Interviewer: A leucine in a loop of our target, a blue (type 1) copper domain-containing protein, lies against both CDR1 and CDR3 of a nanobody.

The target sequence is: MKYAILVCLMFSAHVQAGEHTVTQKDKKFSQTEIKIKVGDSISFKNDEKDVTHNVYSLGPTNEFELKSQAPGEVSKVEFKKPGTTDVECAIHTGMKLKVTVEK

The starting nanobody is: QVQLQESGGGLVQAGGSLRLSCAASGSISSVLRMGWYRQAPGKEREFVAGIRSTGSTQYADSVKGRFTISRDNDTVYLQMNSLKPEDTAVYYCAATEFDESKPGPLRYYWGQGTQVTVSS

Predicted structure:
């Protein structure tokens, strides 16, 4: 009660965007799906010894392409729109991560 | 080296249906997705529907449940049902390619576009 006035002046919650990591190893993503919120980022880490990836999304929302991603590279992508997209590798057609972006 | 030819656009009453076709020619073995985008006057081009080389389909939320994309060999179809005036746009067939023999970024190919007009 001593600081009730100070607490009642402002309840401002500044939610920072979440940062997530997904790795690629043995021509697989570290998980088959991930749920994130609008404004969150995913860092895609190529954890292969000697394999190059090209991680991309063709939508329907959050389209992007990492292009050539060499072993050890980390590439961060911000997801700005709600919706679901499949993230894949252009080089390895079996790799798939379902990203669901919630409001 | 992919060439795309659209057909099937036209004028239709609200609630009606149209079927768009896109015939692809050239080498399509490296195509990751074929699909449709649309652009209404004064608006940005937007994704509508796509079909992946794996057979999986993708839809914009605005058309989900009303539009159906399908593929038969080198031809991709967009069945558009329950059309609304808001669907009025030029519809573009698109193909996204990745050529393993010449590694580089994805390549995009576009058709000339076909007008769809939905009257109220």
């Amino acid at each position: 009660m001593k600081y009730a006035i100070l607490v009642c002046l402002m309840f401002s919650a500044h939610v920072q965007a979440g940062e997530h990591t997904v790795t690629q190893k043995d021509k697989k993503f570290s998980q088959t799906e991930i749920k994130i919120k609008v404004g969150d980022s995913i860092s895609f880490k190529n954890d292969e010894k000697d394999v190059t990836h090209n991680v991309y999304s063709l939508g329907p929302t959050n389209e992007f392409e990492l292009k050539s991603q060499a072993p050890g590279e980390v590439s961060k992508v911000e997801f700005k729109k709600p919706g679901t997209t499949d993230v894949e590798c252009a080089i390895h057609t079996g790799m798939k991560l379902k990203v669901t972006v919630e409001k | 080296q992919v060439q795309l030819q659209e057909s099937g656009g036209g004028l239709v009453q609200a609630g009606g249906s149209l079927r768009l076709s896109c015939a692809a020619s050239g080498s399509i073995s490296s195509v990751l997705r074929m699909g449709w985008y649309r652009q209404a006057p004064g608006k940005e081009r937007e994704f509508v529907a796509g079909i992946r080389s794996t057979g999986s389909t993708q839809y914009a939320d605005s058309v989900k449940g009303r539009f159906t994309i399908s593929r038969d060999n080198d031809t991709v179809y967009l069945q558009m049902n329950s059309l609304k005036p808001e669907d009025t746009a030029v519809y573009y067939c698109a193909a996204t390619e990745f050529d393993e023999s010449k590694p580089g970024p994805l390549r995009y190919y576009w058709g000339q576009g076909t007008q769809v007009t939905v009257s109220s």

What surrounds that leucine?

Designer: It is target L58, counting sequentially along each chain without antibody numbering. Around it, the target's loops offer nonpolar surface at Y56, P60, A90 and I91, and negative charge at E63, E65 and E88. All the structures and outcomes we discuss are computed, and none is measured.

Interviewer: What happens with R52T and Q58A in the binder's CDR2?

Designer: R52 forms a salt bridge with target E88, and Q58 hydrogen-bonds to the backbone of target G59. Predicted binding is far weaker, with no reliable pose. The shorter side chains probably cannot reach those partners, though their effects can't be separated.

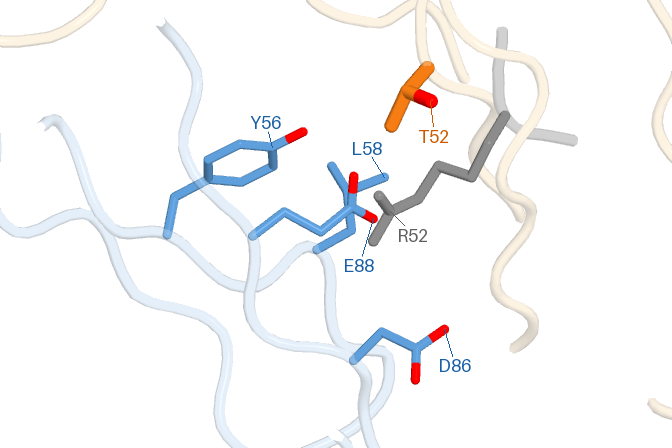
R52T is shown near target Y56, L58, D86 and E88, with the old side chain gray, the new one orange and target residues blue. The close-ups each come from a single predicted structure, whose polar contacts are dashed; the text follows the consensus of the predictions, so the two can differ.

Interviewer: And R33F with Y59W?

Designer: R33, in CDR1, lies against target L58, hydrogen-bonds to its backbone and pairs with target E63. Y59, in CDR2, only grazes target P60. Computed binding goes down, and the pose is uncertain. Phenylalanine cannot supply arginine's polar interactions, which may contribute.

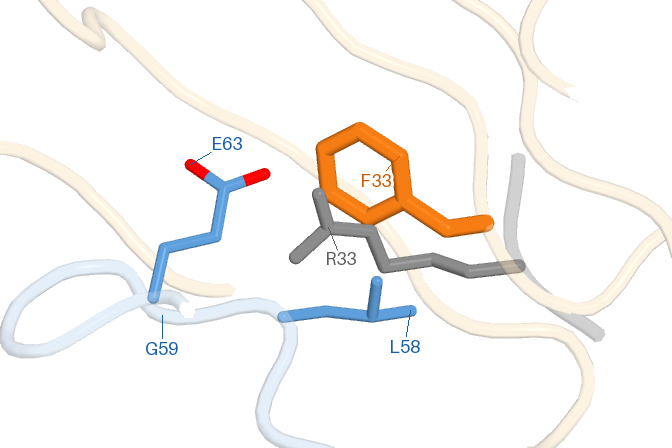
R33F is shown with target L58, G59 and E63.

Interviewer: What about G104L in CDR3?

Designer: G104 brushes target N54 and E65. The mutation is predicted to be damaging, leaving no dependable placement. The loop may need glycine's small size or backbone freedom.

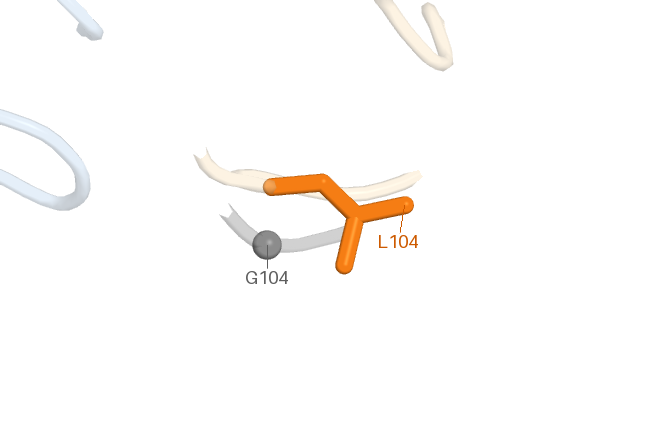
G104L is shown, with no target residue close enough to draw.

Interviewer: How does L106Y fare?

Designer: L106, also in CDR3, rests against target Y56 and E65, and its backbone hydrogen-bonds to that glutamate. Predicted binding is weaker. The new contacts are uncertain, but a larger, more polar ring may fit poorly where leucine sits.

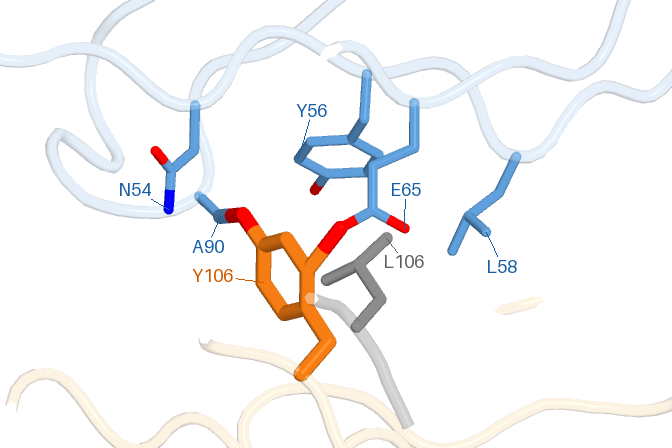
L106Y appears among target N54, Y56, L58, E65 and A90.

Interviewer: Suppose CDR1 takes L32F and R33H.

Designer: L32 leans on target Y56, while R33 holds target L58 and E63. The modelled interface deteriorates and has no clear arrangement. Histidine is shorter than arginine and mostly neutral, and phenylalanine may crowd its neighbours, so either could be responsible.

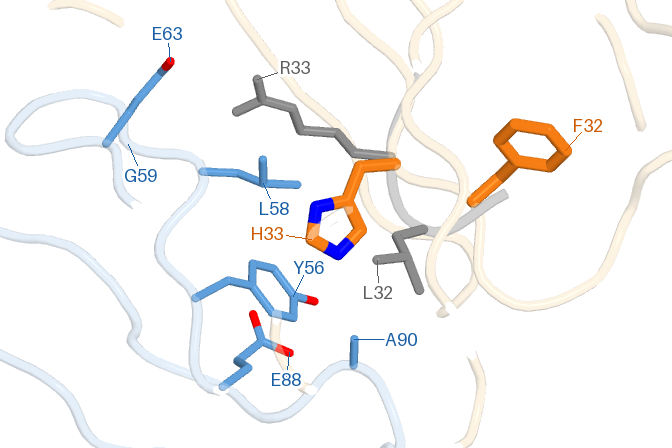
L32F and R33H are laid onto the earlier design's pose, near target Y56, L58 and E63.

Interviewer: What does Y59P do alone?

Designer: Y59 has just that glancing contact with target P60. Computed binding goes down sharply, without a credible pose. So light a contact doesn't explain this, but proline may distort the backbone supporting neighbouring binder Q58.

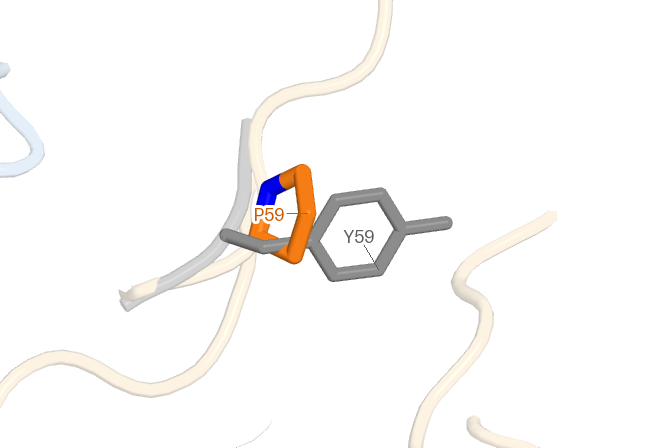
Y59P is laid onto the earlier design's pose, with no target residue near enough to draw.

Interviewer: And T96V?

Designer: T96, at the base of CDR3, sits against target L58. The modelled interface improves, and this mutant becomes the working design. V96 touches the same leucine. Valine keeps threonine's branched shape but replaces its hydroxyl with a methyl, which probably suits a nonpolar partner.

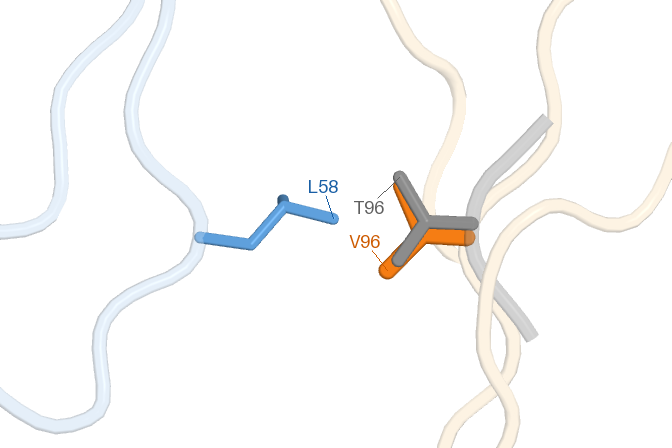
T96V is shown beside target L58.

Interviewer: What if we add S56R and F98P?

Designer: S56, in CDR2, has no consistent target contact, while F98, in CDR3, covers target A90 and I91. The pair is expected to reduce affinity greatly, and no trustworthy pose emerges. Losing the aromatic ring and constraining the loop are plausible causes, though the arginine may share the blame.

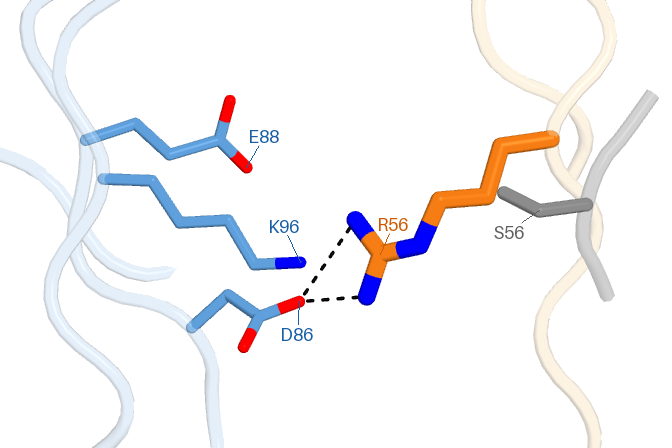
S56R is shown with target D86, E88 and K96.

Interviewer: How about P105H and L106H?

Designer: In CDR3, P105 meets target K67, and L106 meets target Y56 and E65. Predicted binding is much weaker than for the working design, with the placement unresolved. As with tyrosine, a polar ring may be a poor substitute for L106, but this mutant doesn't isolate it.

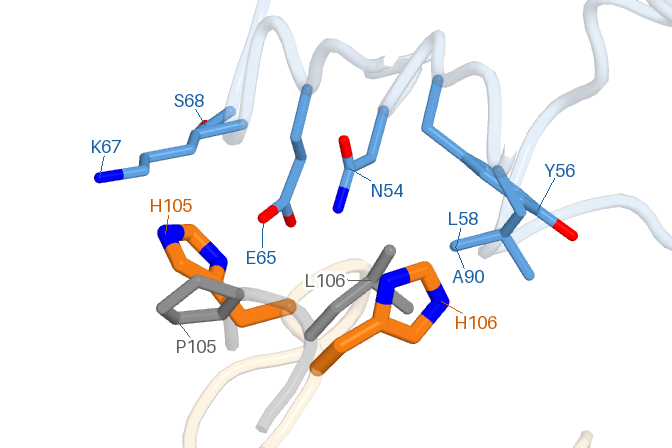
P105H and L106H are laid onto the earlier design's pose, near target Y56, E65, K67 and A90.

Interviewer: And P105S with Y108R?

Designer: P105 rests on target K67, and Y108, further along CDR3, skims target L58. The pair is predicted to be advantageous, and both mutations join the working design. S105 lightly touches target N54 and E65, as R108 does target L58 and E63.

Relative to the previous working design, L32 gains packing against target Y56 and L58, and L106 reaches target A90. Meanwhile, R52 loses a hydrogen bond to target Y56, and F98 leaves target I91. Serine may let the loop resettle, and arginine may complement the acidic surface, but neither can be credited alone.

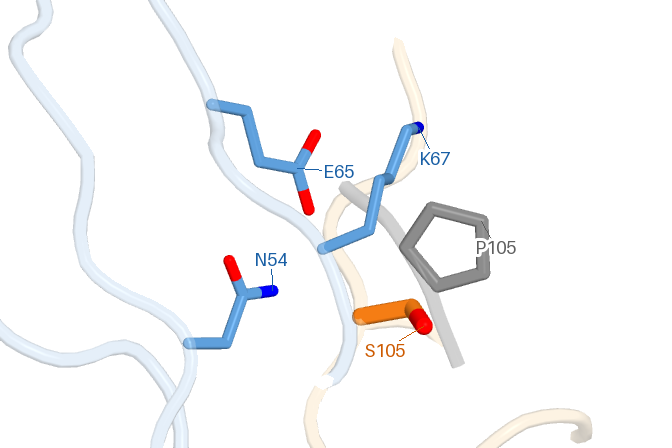
P105S appears with target N54, E65 and K67.

Interviewer: What comes of R33Y and Y59L?

Designer: R33 still engages target L58 and E63, with Y59 at the edge of target P60. The modelled interface deteriorates severely, and its geometry is uncertain. Tyrosine can hydrogen-bond but lacks the positive charge for a salt bridge, which may be part of the cost.

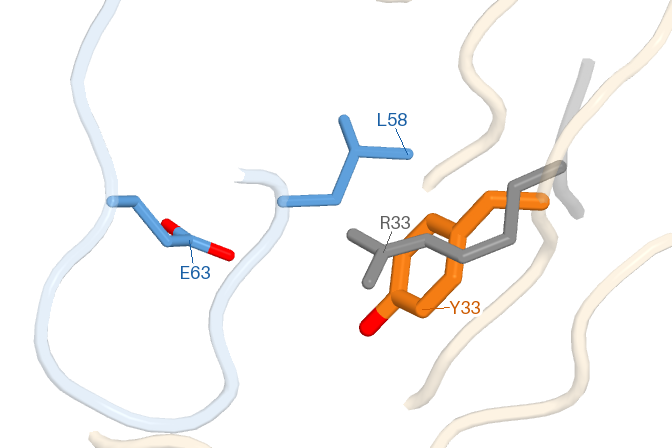
R33Y is shown beside target L58 and E63.

Interviewer: And L32K with R33F?

Designer: L32 now lies across target Y56 and L58, next to R33's contacts with target L58 and E63. This mutant is predicted to be highly damaging and has no convincing pose. It plausibly puts a charge against nonpolar surface while removing one that has a partner.

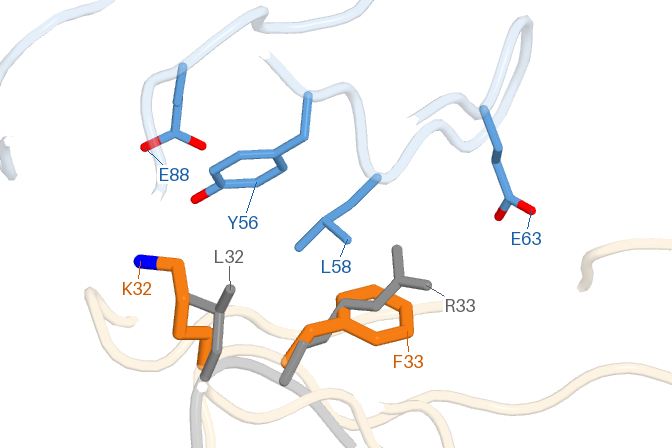
L32K and R33F are shown with target Y56, L58, E63 and E88.

Interviewer: What about E100S and S101E?

Designer: Neither CDR3 residue touches the target consistently. Computed binding goes up, so the working design takes both mutations. The new residues make no lasting contact either, so contacts don't explain the gain. Moving the negative charge one position along might alter the loop's preferred shape.

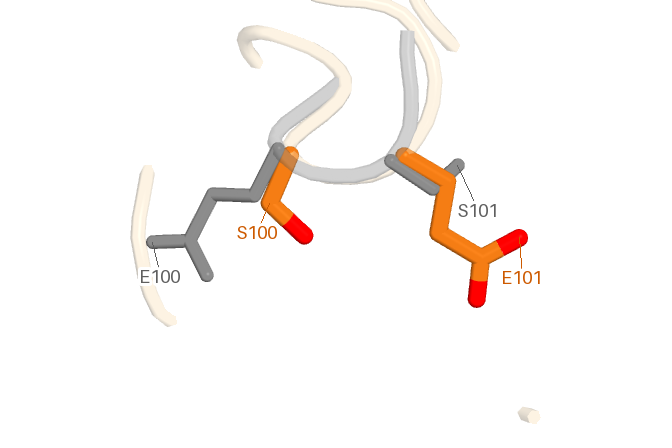
E100S and S101E are shown, with no target residue close enough to draw.

Interviewer: How do R33K and V96T compare with that design?

Designer: R33 and V96 both touch target L58, and R33 also bridges to target E63. Predicted binding is weaker. K33 and T96 still meet that leucine, and K33 keeps the backbone hydrogen bond, but the salt bridge passes to binder R108. L32 loses target Y56, and Q58 trades its bond to target G59 for contact with target P60. Undoing the valine probably costs something, and lysine may too.

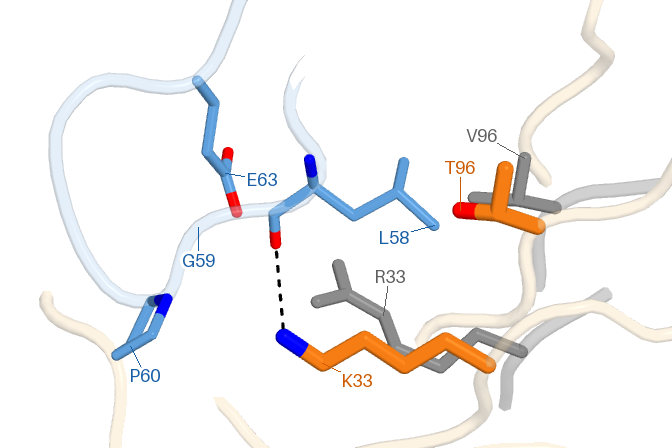
R33K and V96T appear with target L58, G59, P60 and E63.

Interviewer: And R33K with K102N?

Designer: R33 has its usual partners, target L58 and E63, while K102, in CDR3, has no regular one. Computed binding goes down. K33 retains arginine's contacts, salt bridge included, and N102 finds no steady partner. Again L32 loses target Y56 and Q58 shifts from target G59 to P60, suggesting a subtly different seating.

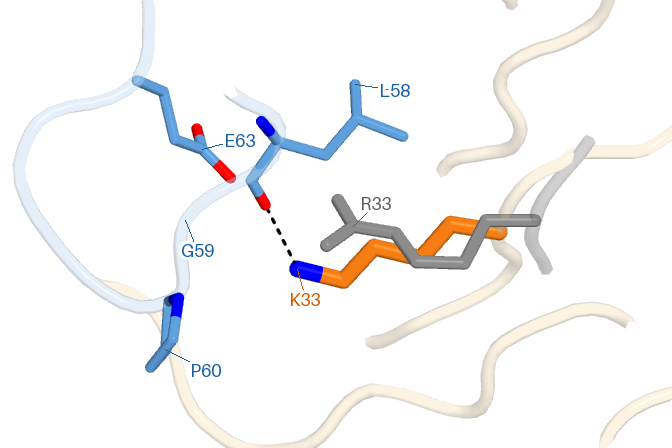
R33K is shown near target L58, G59, P60 and E63.

Interviewer: What happens with Q58F and R108Q?

Designer: Binder Q58 hydrogen-bonds to the backbone of target G59, and R108 grazes target L58. The pair is expected to reduce affinity. F58 rests on target P60, Q108 has no stable contact, and L32 loses target Y56. Ring packing may not repay the lost hydrogen bond, and removing a positive charge could also matter.

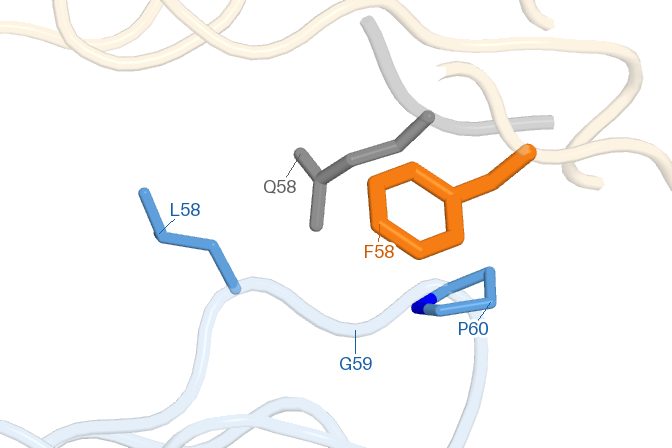
Q58F appears beside target L58, G59 and P60.

Interviewer: And R33K by itself?

Designer: R33 contacts both side chain and backbone of target L58 and pairs with target E63. The modelled interface deteriorates. K33 preserves those interactions, yet L32 loses target Y56 and Q58 loses its bond to target G59. Charge alone seems insufficient: arginine's longer reach and flat guanidinium group may position the surrounding interface better.

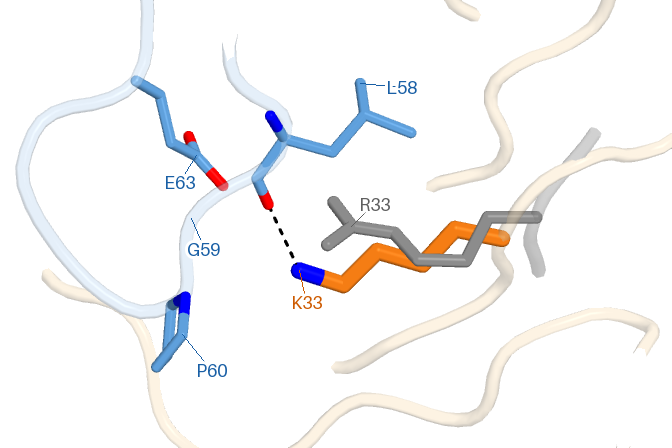
R33K is drawn with target L58, G59, P60 and E63.

Interviewer: Which design comes out best overall?

Designer: The working design carrying T96V, E100S, S101E, P105S and Y108R, all in CDR3. Its predicted binding is far stronger than the starting nanobody's, and its interface is modelled with confidence.

Its sequence is: QVQLQESGGGLVQAGGSLRLSCAASGSISSVLRMGWYRQAPGKEREFVAGIRSTGSTQYADSVKGRFTISRDNDTVYLQMNSLKPEDTAVYYCAAVEFDSEKPGSLRRYWGQGTQVTVSS

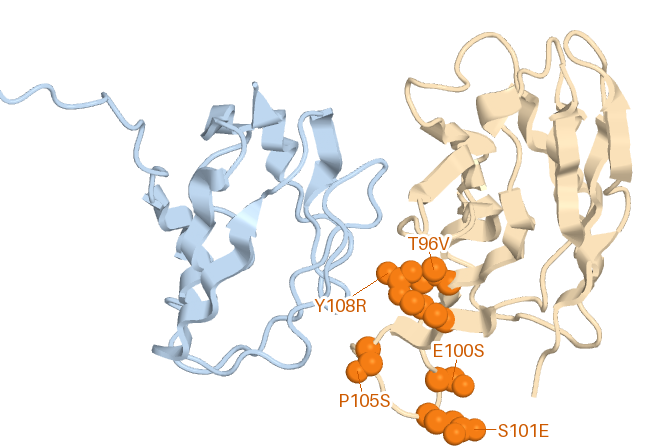
The whole final complex is shown with the target pale blue, the binder pale orange and side chains that differ from the start as orange spheres.

Interviewer: So what does this target want from a binder?

Designer: The predictions favor nonpolar packing surrounded by well-placed polar partners. Arginine is preferred at binder position 33, where it spans target L58 and E63. Aliphatic side chains suit the centre: V96 against target L58, L32 against target Y56 and L58, and L106 against target Y56, E65 and A90. Single mutations support the choices at 33, 96 and 106, while L32 changes only in pairs.

Around these, the favored design keeps R52 paired with target E88, Q58 bonded to target G59, and aromatic F98 on target A90 and T93, though no mutant isolates them. The backbones of G104 and L106 hydrogen-bond to target N54 and E65, respectively. In the framework, Y37 meets target E63 and F47 meets target P60, and neither is varied.

The predictions disfavor replacing R33 even with lysine, a polar ring at binder position 106, leucine in place of G104, and proline at binder position 59. They favor keeping the CDR1 and CDR2 contacts intact while refining CDR3, including positions that hardly touch the target.